# Designing a nanobody against an endonuclease domain-containing protein

The target, an endonuclease domain-containing protein from Hyphomicrobiales (possibly one domain of it): MRGLRVLEIRRARELRRLSPAAERILWSRLKSRGLQGAKFVRSEPIGPYFADFACRAAKLVVEIDGETHSSDEEIAHDRRRSAFLQTQGYRVLRFANAQIYENVEAVLDEIAQALTESSGKAD

The starting nanobody: QVQLQESGGGLVQPGGSLRLSCAASGTPISDLIMGWYRQAPGKERELVASIFDGGKTYYAESVEGRFTISRDNVKNTLYLQMNSLKPEDTAMYYCRDYLTDSWGQGTQVTVSS

Backbone model:
């Protein structure tokens, strides 16, 4: 039985409903294997955290930070989150909302480069 | 699929004003996430302003306080009101829908004394 998993699924749906525009913009480009054929999933649970986007095959997490991530406590939480994901073998790419609005193509290029590097390291 | 067409560009003196229009067809503009970009000769295309499906706006620092992005859902048209224009605002201006990755053909704005 997946009681905690069911709650996680409901929470993930709720967060997607409240997603900021930057997440919608980036998702419109990642969905349906739109970037190098990689399968990304939104709001992917990894341990106690939800990754904004994850490609499990490439062990790649993409995170979009709100423009209010400036307090010492928020920075420390993001560091702990990233450290945990790294212990699970994930590479974490982090982008500000403004990077998406200003130049989503540059963000996609960086994600694509990371996907290529993951494929090259698989040997 | 959305089609976008810009208009309203022209020649204006420094300190002047222009209003750009971007007529959208194929999808209600209220459902889109849209923005204005500009490209000066020899430079990369840069964001000027964005308007999101909830009406929230975002401005490049260089235009904040001088430019206003807005939309008219009845006319299905995106606008850019440009006030206090400077020579460095001279560029080809493009409208964009982020979700379909659609662009207009552009309208030229020239600010020259």
């Amino acid at each position: 039985m997946r009681g905690l998993r069911v709650l996680e699924i409901r929470r993930a749906r709720e967060l997607r409903r409240l997603s900021p525009a930057a997440e919608r913009i980036l998702w419109s480009r990642l969905k349906s294997r739109g970037l190098q054929g990689a399968k990304f999933v939104r709001s992917e649970p990894i341990g106690p955290y939800f990754a904004d986007f994850a490609c499990r095959a490439a062990k790649l997490v993409v995170e979009i930070d709100g423009e209010t991530h400036s307090s010492d406590e928020e920075i420390a939480h993001d560091r702990r989150r990233s450290a945990f994901l790294q212990t699970q073998g994930y590479r974490v790419l982090r982008f500000a909302n403004a990077q998406i609005y200003e130049n989503v193509e540059a963000v996609l290029d960086e994600i694509a480069q990371a996907l290529t590097e993951s494929s090259g390291k698989a040997d | 699929q959305v089609q976008l067409q810009e208009s309203g560009g022209g020649l204006v003196q420094p300190g002047g004003s222009l209003r750009l229009s971007c007529a959208a067809s194929g999808t209600p503009i209220s459902d889109l996430i849209m923005g204005w970009y500009r490209q000066a000769p020899g430079k990369e295309r840069e964001l000027v302003a964005s308007i999101f499906d909830g009406g929230k706006t975002y401005y490049a620092e260089s235009v904040e306080g001088r430019f206003t992005i807005s939309r008219d859902n009845v006319k299905n048209t995106l606008y850019l009101q440009m006030n206090s224009l400077k020579p460095e605002d001279t560029a080809m201006y493009y409208c964009r829908d982020y979700l379909t990755d659609s662009w207009g053909q552009g309208t030229q704005v020239t600010v020259s004394s």

## The site

The site is helical. On the target, A21, R24, I25, S28 and R29 form one stretch, and A98, Y101, E102, V104 and E105 form another. The nanobody meets them with all three CDR loops and its framework residues Y37 and L47. Numbering runs sequentially along each chain, without an antibody scheme, and every mutation is in the binder.

All structures and effects here come from computer prediction, and none is measured. Each step modifies the current lead, the best design so far, and is compared with it.

## CDR1 and CDR3 beside the target's arginines

Problem 1. How would you rate D31→S with R96→F?

Solution. Very harmful to binding, most likely: the model finds no convincing pose. In the lead, D31 in CDR1 only grazes target R24, while R96 in CDR3 forms a salt bridge with target E105 despite lying near the positive R29. Phenylalanine cannot keep that bridge, a plausible cause, though the two mutations are not separated.

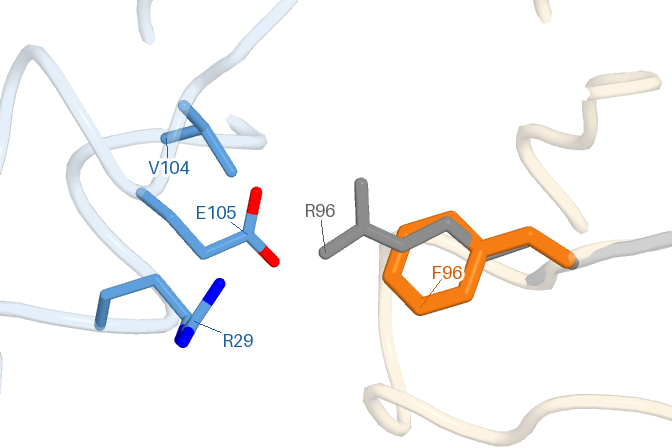
R96→F overlaid on the earlier pose near target R29, V104 and E105, with the old side chain gray, the new one orange and target residues blue. Each close-up shows one of several predicted models, with close polar atoms joined by dashes; the text counts only contacts that most of the models share.

Problem 2. What effect do L99→E and T100→S have?

Solution. A favourable one: predicted binding improves. In CDR3, L99 rests against target R24 and I25. Glutamate instead lies against R24 and S28 and adds a salt bridge to R24, while the backbone of binder D31 gains a hydrogen bond to that same arginine. Position 100 makes no steady contact as either residue, so the new charge pair is the likelier explanation. Both mutations carry forward into the new lead.

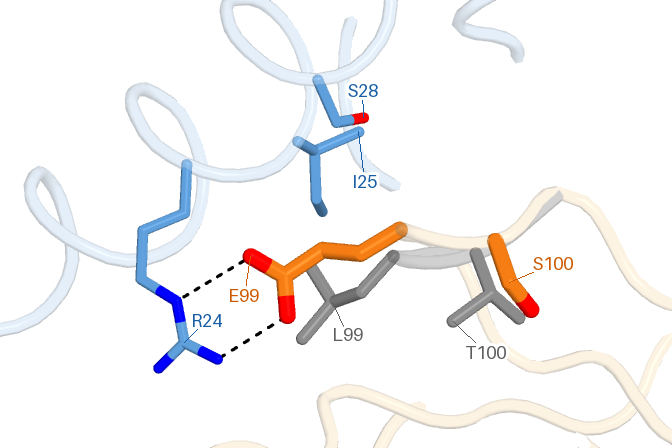
L99→E and T100→S, with target R24, I25 and S28.

## CDR2 against A21 and Y101

Problem 3. Is F52→L a good idea or a bad one?

Solution. A bad idea; predicted binding drops sharply. F52 in CDR2 touches target A21 and Y101, linking the two stretches of the site. Leucine is hydrophobic too, but leaves no reliable pose, which suggests that the broad, flat ring matters.

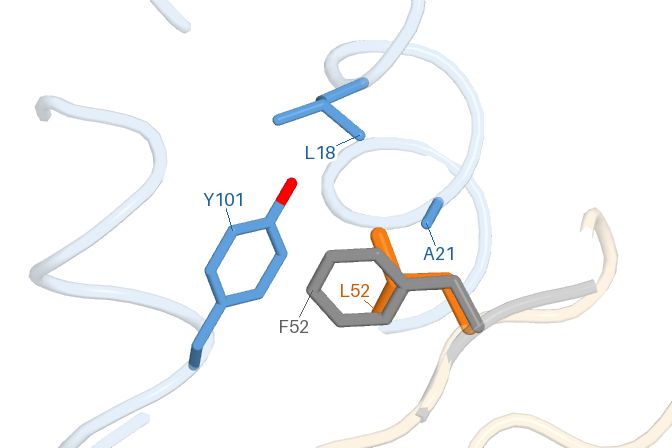
F52→L overlaid on the earlier pose, with target L18, A21 and Y101.

Problem 4. How does F52→L rate when joined by D101→N?

Solution. Very harmful, the prediction says. Besides losing the ring, this neutralises binder D101 in CDR3, which pairs with target R29 but sits near the negative E105. Since F52→L already unsettles the complex, we learn little about asparagine.

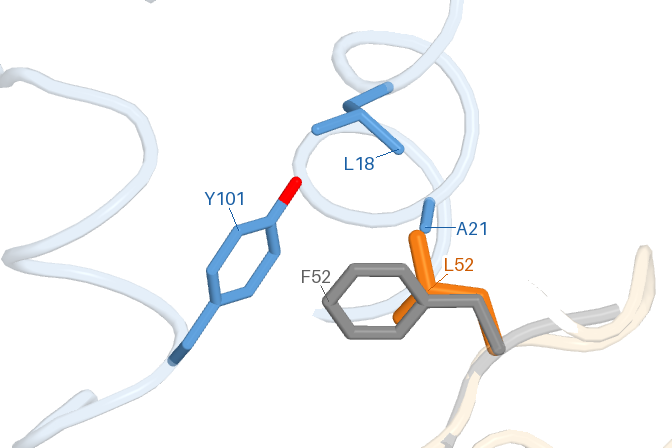
F52→L on the earlier pose beside target L18, A21 and Y101.

## The loops along R24, I25 and R29

Problem 5. How would you characterise D31→N with R96→P?

Solution. Strongly unfavourable: modelled binding suffers and the pose becomes uncertain. Binder D31 holds target R24 through its backbone, which asparagine could in principle also do. Proline removes the charge that pairs with target E105 and constrains the start of CDR3, making it the stronger suspect.

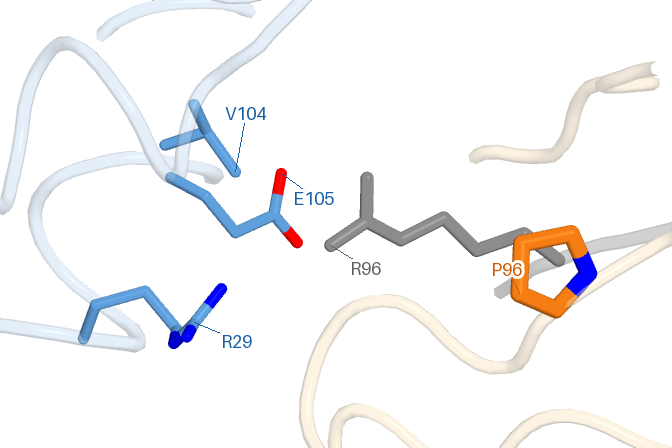
R96→P overlaid on the earlier pose, with target R29, V104 and E105.

Problem 6. Is E99→P worth making?

Solution. No, expected affinity falls steeply. E99 contacts target R24 and S28, and proline can offer neither its reach nor its salt bridge. Leucine at least allows a pose here, whereas proline does not, so a distorted loop probably adds to the loss.

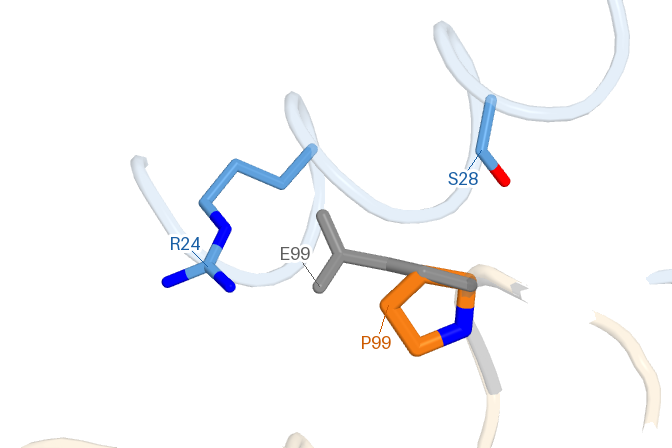
E99→P on the earlier pose, with target R24 and S28.

Problem 7. What rating do D31→A and I33→W earn?

Solution. Very harmful to binding, most likely. I33 in CDR1 nestles against target A21, R24 and I25, and the variant cannot be placed with confidence. Tryptophan may be too bulky for that space, although losing D31's negative charge near R24 could also contribute.

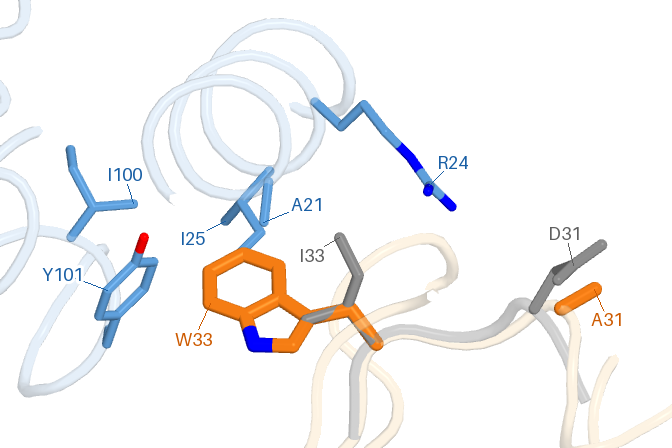
I33→W and D31→A overlaid on the earlier pose, with target A21, R24, I25, I100 and Y101.

Problem 8. What is the effect of F52→L with Y98→S?

Solution. Strongly unfavourable: no dependable complex is predicted. Binder Y98 in CDR3 leans on target I25 and Y101 and hydrogen bonds to the backbone of Y101. Serine is probably too short for either job, but F52→L is enough to explain the result.

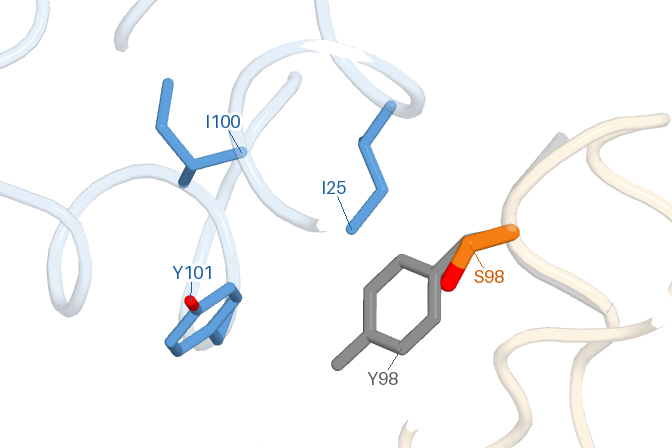
Y98→S on the earlier pose, with target I25, I100 and Y101.

Problem 9. D101→K: good idea or bad?

Solution. Bad; computed binding drops a long way, with no settled pose. Lysine might seem to suit target E105, but it replaces a salt bridge to target R29 with repulsion. Binder R96 already brings positive charge to this area, so the pairing with R29 appears to matter more.

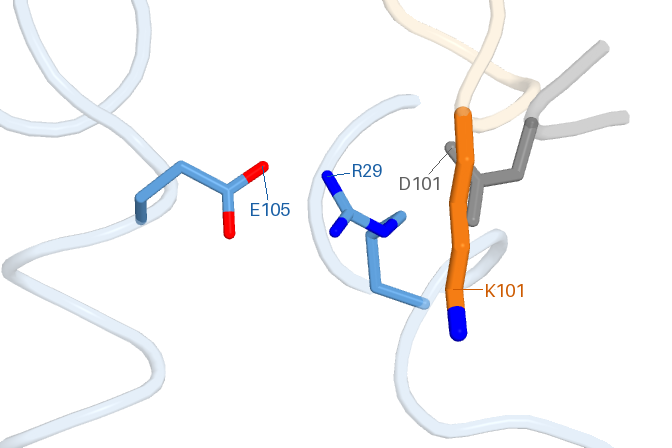
D101→K, with target R29 and E105.

## The tyrosines around target Y101

Problem 10. How would you rate D53→A with Y98→F?

Solution. Very harmful, by prediction, leaving the pose in doubt. D53 in CDR2 forms a salt bridge with target R24, which alanine cannot. Phenylalanine keeps Y98's ring but lacks the hydroxyl to bond with the backbone of target Y101. Either loss could be responsible.

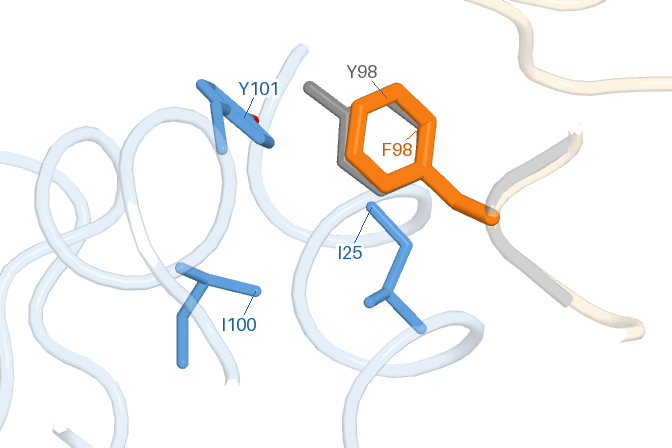
Y98→F overlaid on the earlier pose, with target I25, I100 and Y101.

Problem 11. What do Y58→F and R96→F do to binding?

Solution. They are strongly unfavourable: predicted binding suffers. Y58 in CDR2 lies against target A98 and Y101 and hydrogen bonds to E102. The pair removes polar partners for both E102 and E105, and no clear pose remains. R96 has now changed in three poor variants, though never alone.

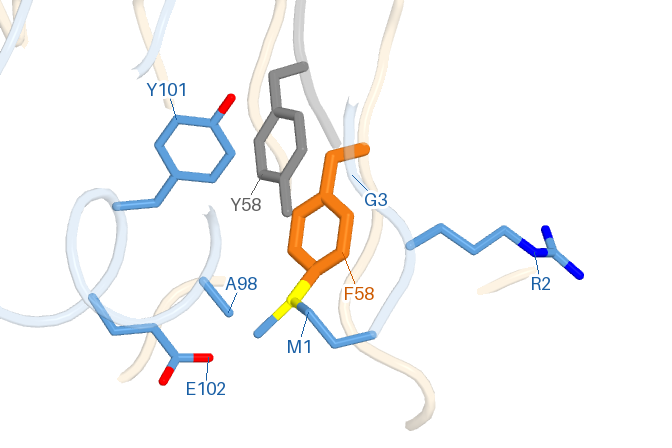
Y58→F, with target residues including A98, Y101 and E102.

Problem 12. Is Y98→W a good move?

Solution. No, modelled affinity plunges, and the nanobody has no assured placement. Tryptophan is aromatic and can donate a hydrogen bond, but its size and geometry differ. Tyrosine seems to fit against target I25 and Y101 while putting its hydroxyl just where the target backbone can accept it.

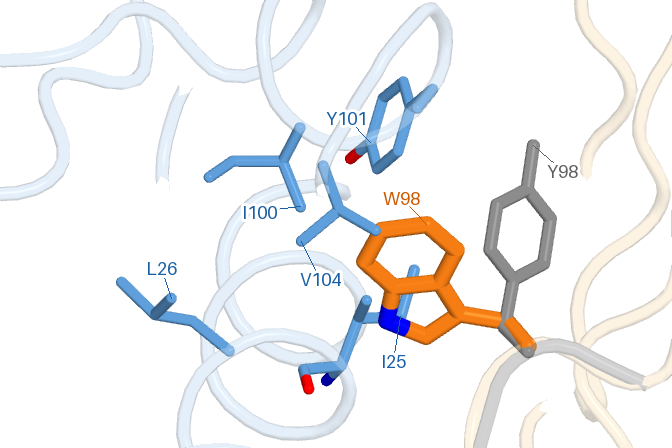
Y98→W on the earlier pose, with target I25, L26, I100, Y101 and V104.

Problem 13. How does Y58→H with Y98→W rate?

Solution. Very harmful, most likely, with no credible complex. Histidine is shorter than tyrosine and may not reach target E102. However, Y98→W is damaging alone, so this step cannot judge position 58.

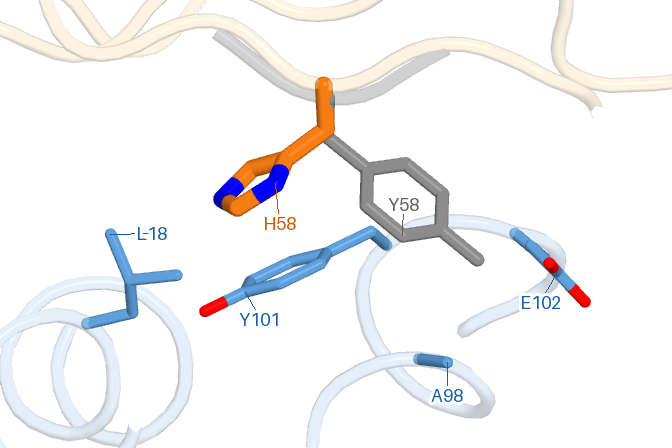
Y58→H overlaid on the earlier pose, with target L18, A98, Y101 and E102.

## The A21, R24 and I25 patch and its surroundings

Problem 14. How would you characterise I33→V?

Solution. Strongly unfavourable: predicted binding suffers and the pose is unresolved. Valine is just one carbon smaller than isoleucine. That so small a trim costs so much suggests the side chain must fill the space against target A21, R24 and I25.

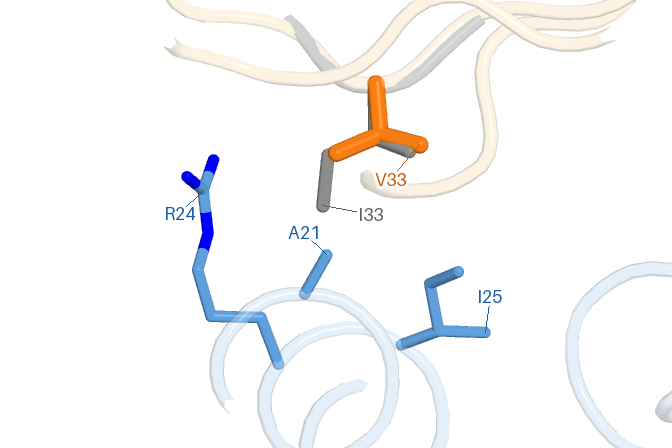
I33→V on the earlier pose, with target A21, R24 and I25.

Problem 15. And I33→K, good idea or bad?

Solution. Bad; expected binding falls sharply, without a trustworthy pose. Lysine has length, but it brings a positive charge against the nonpolar target A21 and I25 and beside the positive R24. Both are likely to be costly.

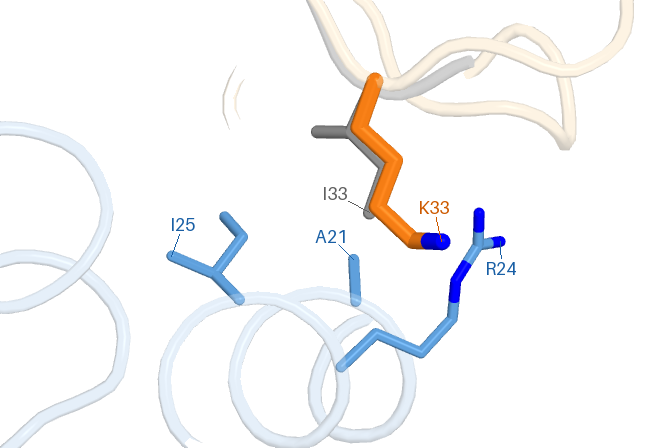
I33→K overlaid on the earlier pose, with target A21, R24 and I25.

Problem 16. How would you rate Y58→H with D101→N?

Solution. Very harmful, in the model, which cannot settle the complex. The pair alters the binder's hydrogen bond partner for target E102 and removes its salt bridge to target R29. Neither mutation is tested alone, so the blame cannot be divided.

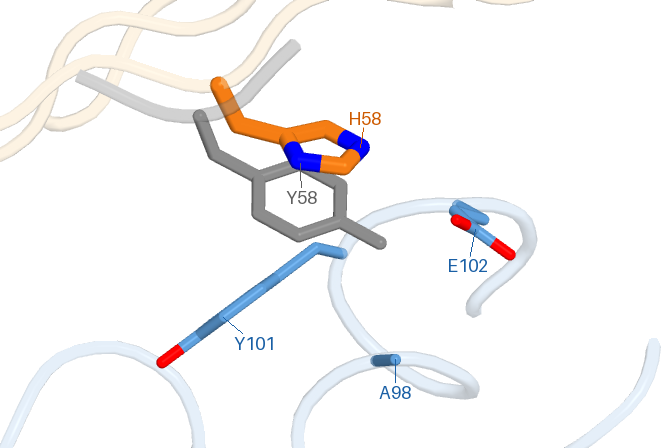
Y58→H, with target A98, Y101 and E102.

Problem 17. What effect does I33→L have?

Solution. A favourable one: predicted binding improves. Leucine touches the same target residues, A21, R24 and I25, so the contacts alone do not explain the gain. It keeps isoleucine's volume and nonpolar character but branches farther from the backbone, which may fit more snugly. L33 joins E99 and S100 in the current lead.

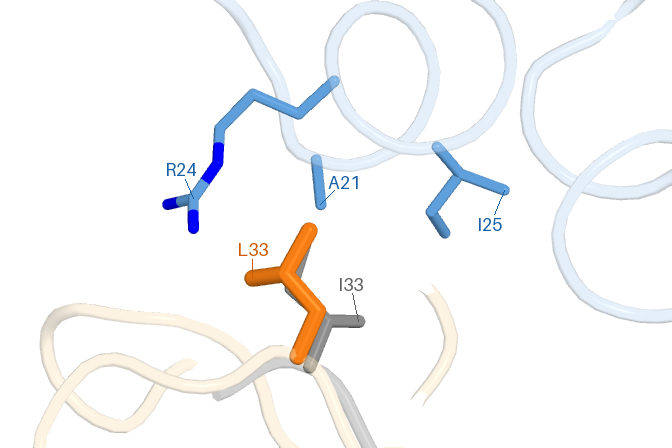
I33→L, with target A21, R24 and I25.

Problem 18. Is E99→L a good idea?

Solution. No, predicted affinity drops, though a pose survives. Leucine still touches target R24, but the salt bridge and the S28 contact disappear, as does the backbone hydrogen bond from binder D31 to R24. Because S100 stays in place, this isolates position 99 and supports glutamate as the source of the gain in step 2.

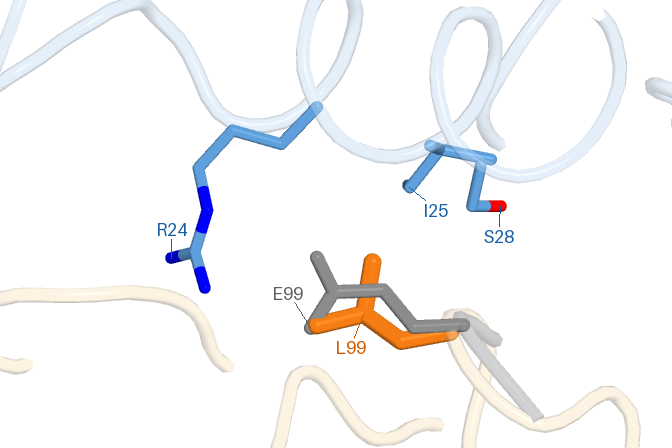
E99→L, with target R24, I25 and S28.

Problem 19. How does L33→T rate?

Solution. Very harmful to binding, most likely, with no firm pose. Threonine is about as small as valine and adds a polar hydroxyl. It probably leaves the surface of target A21, R24 and I25 poorly covered.

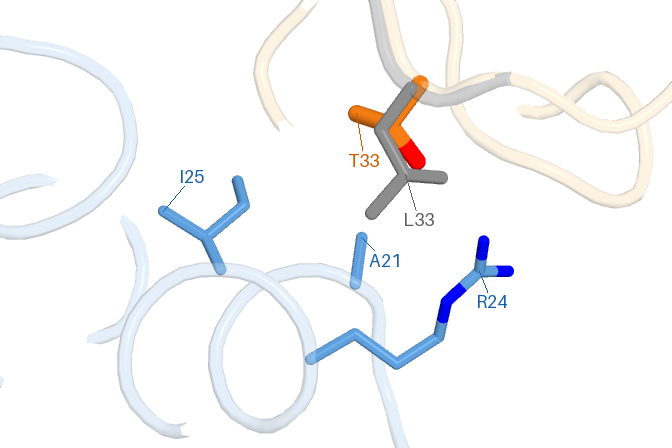
L33→T on the earlier pose, with target A21, R24 and I25.

## The whole interface

The best design carries I33→L, L99→E and T100→S. It is predicted to bind far better than the starting nanobody, although confidence in its interface is only moderate.

Its sequence: QVQLQESGGGLVQPGGSLRLSCAASGTPISDLLMGWYRQAPGKERELVASIFDGGKTYYAESVEGRFTISRDNVKNTLYLQMNSLKPEDTAMYYCRDYESDSWGQGTQVTVSS

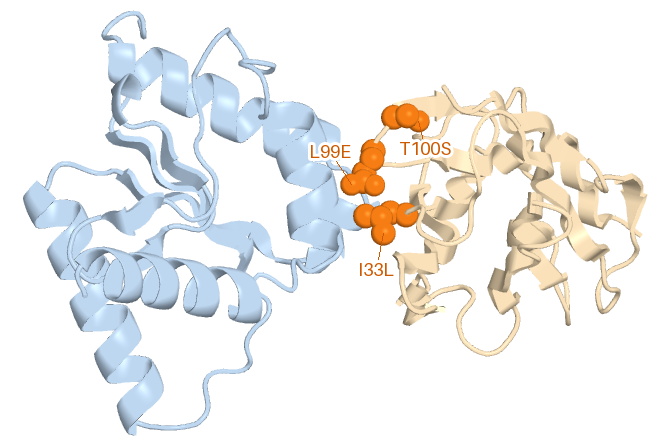
The final complex, with the target pale blue, the binder pale orange and side chains that differ from the start as orange spheres.

## What this target wants

The predictions favour a closely fitted nonpolar centre. Against target A21, R24 and I25, binder position 33 does best with leucine, followed by isoleucine. Smaller, polar or positive side chains fare badly, and tryptophan may be too large. Around target Y101, the predictions favour F52 over leucine and Y98 over tryptophan. Framework Y37 and L47 also contact Y101 but are untested.

Around that centre, they favour matched charges: E99 for target R24 and an acidic binder D101 for target R29. Keeping D53 for target R24, R96 for E105, Y58 for E102 and D31 near R24 also looks prudent, though these change only in combinations.

By these predictions, the things to avoid are proline at 99, positive side chains at 33 or 101, and the assumption that a similar residue will do, since even isoleucine to valine brings a large modelled loss.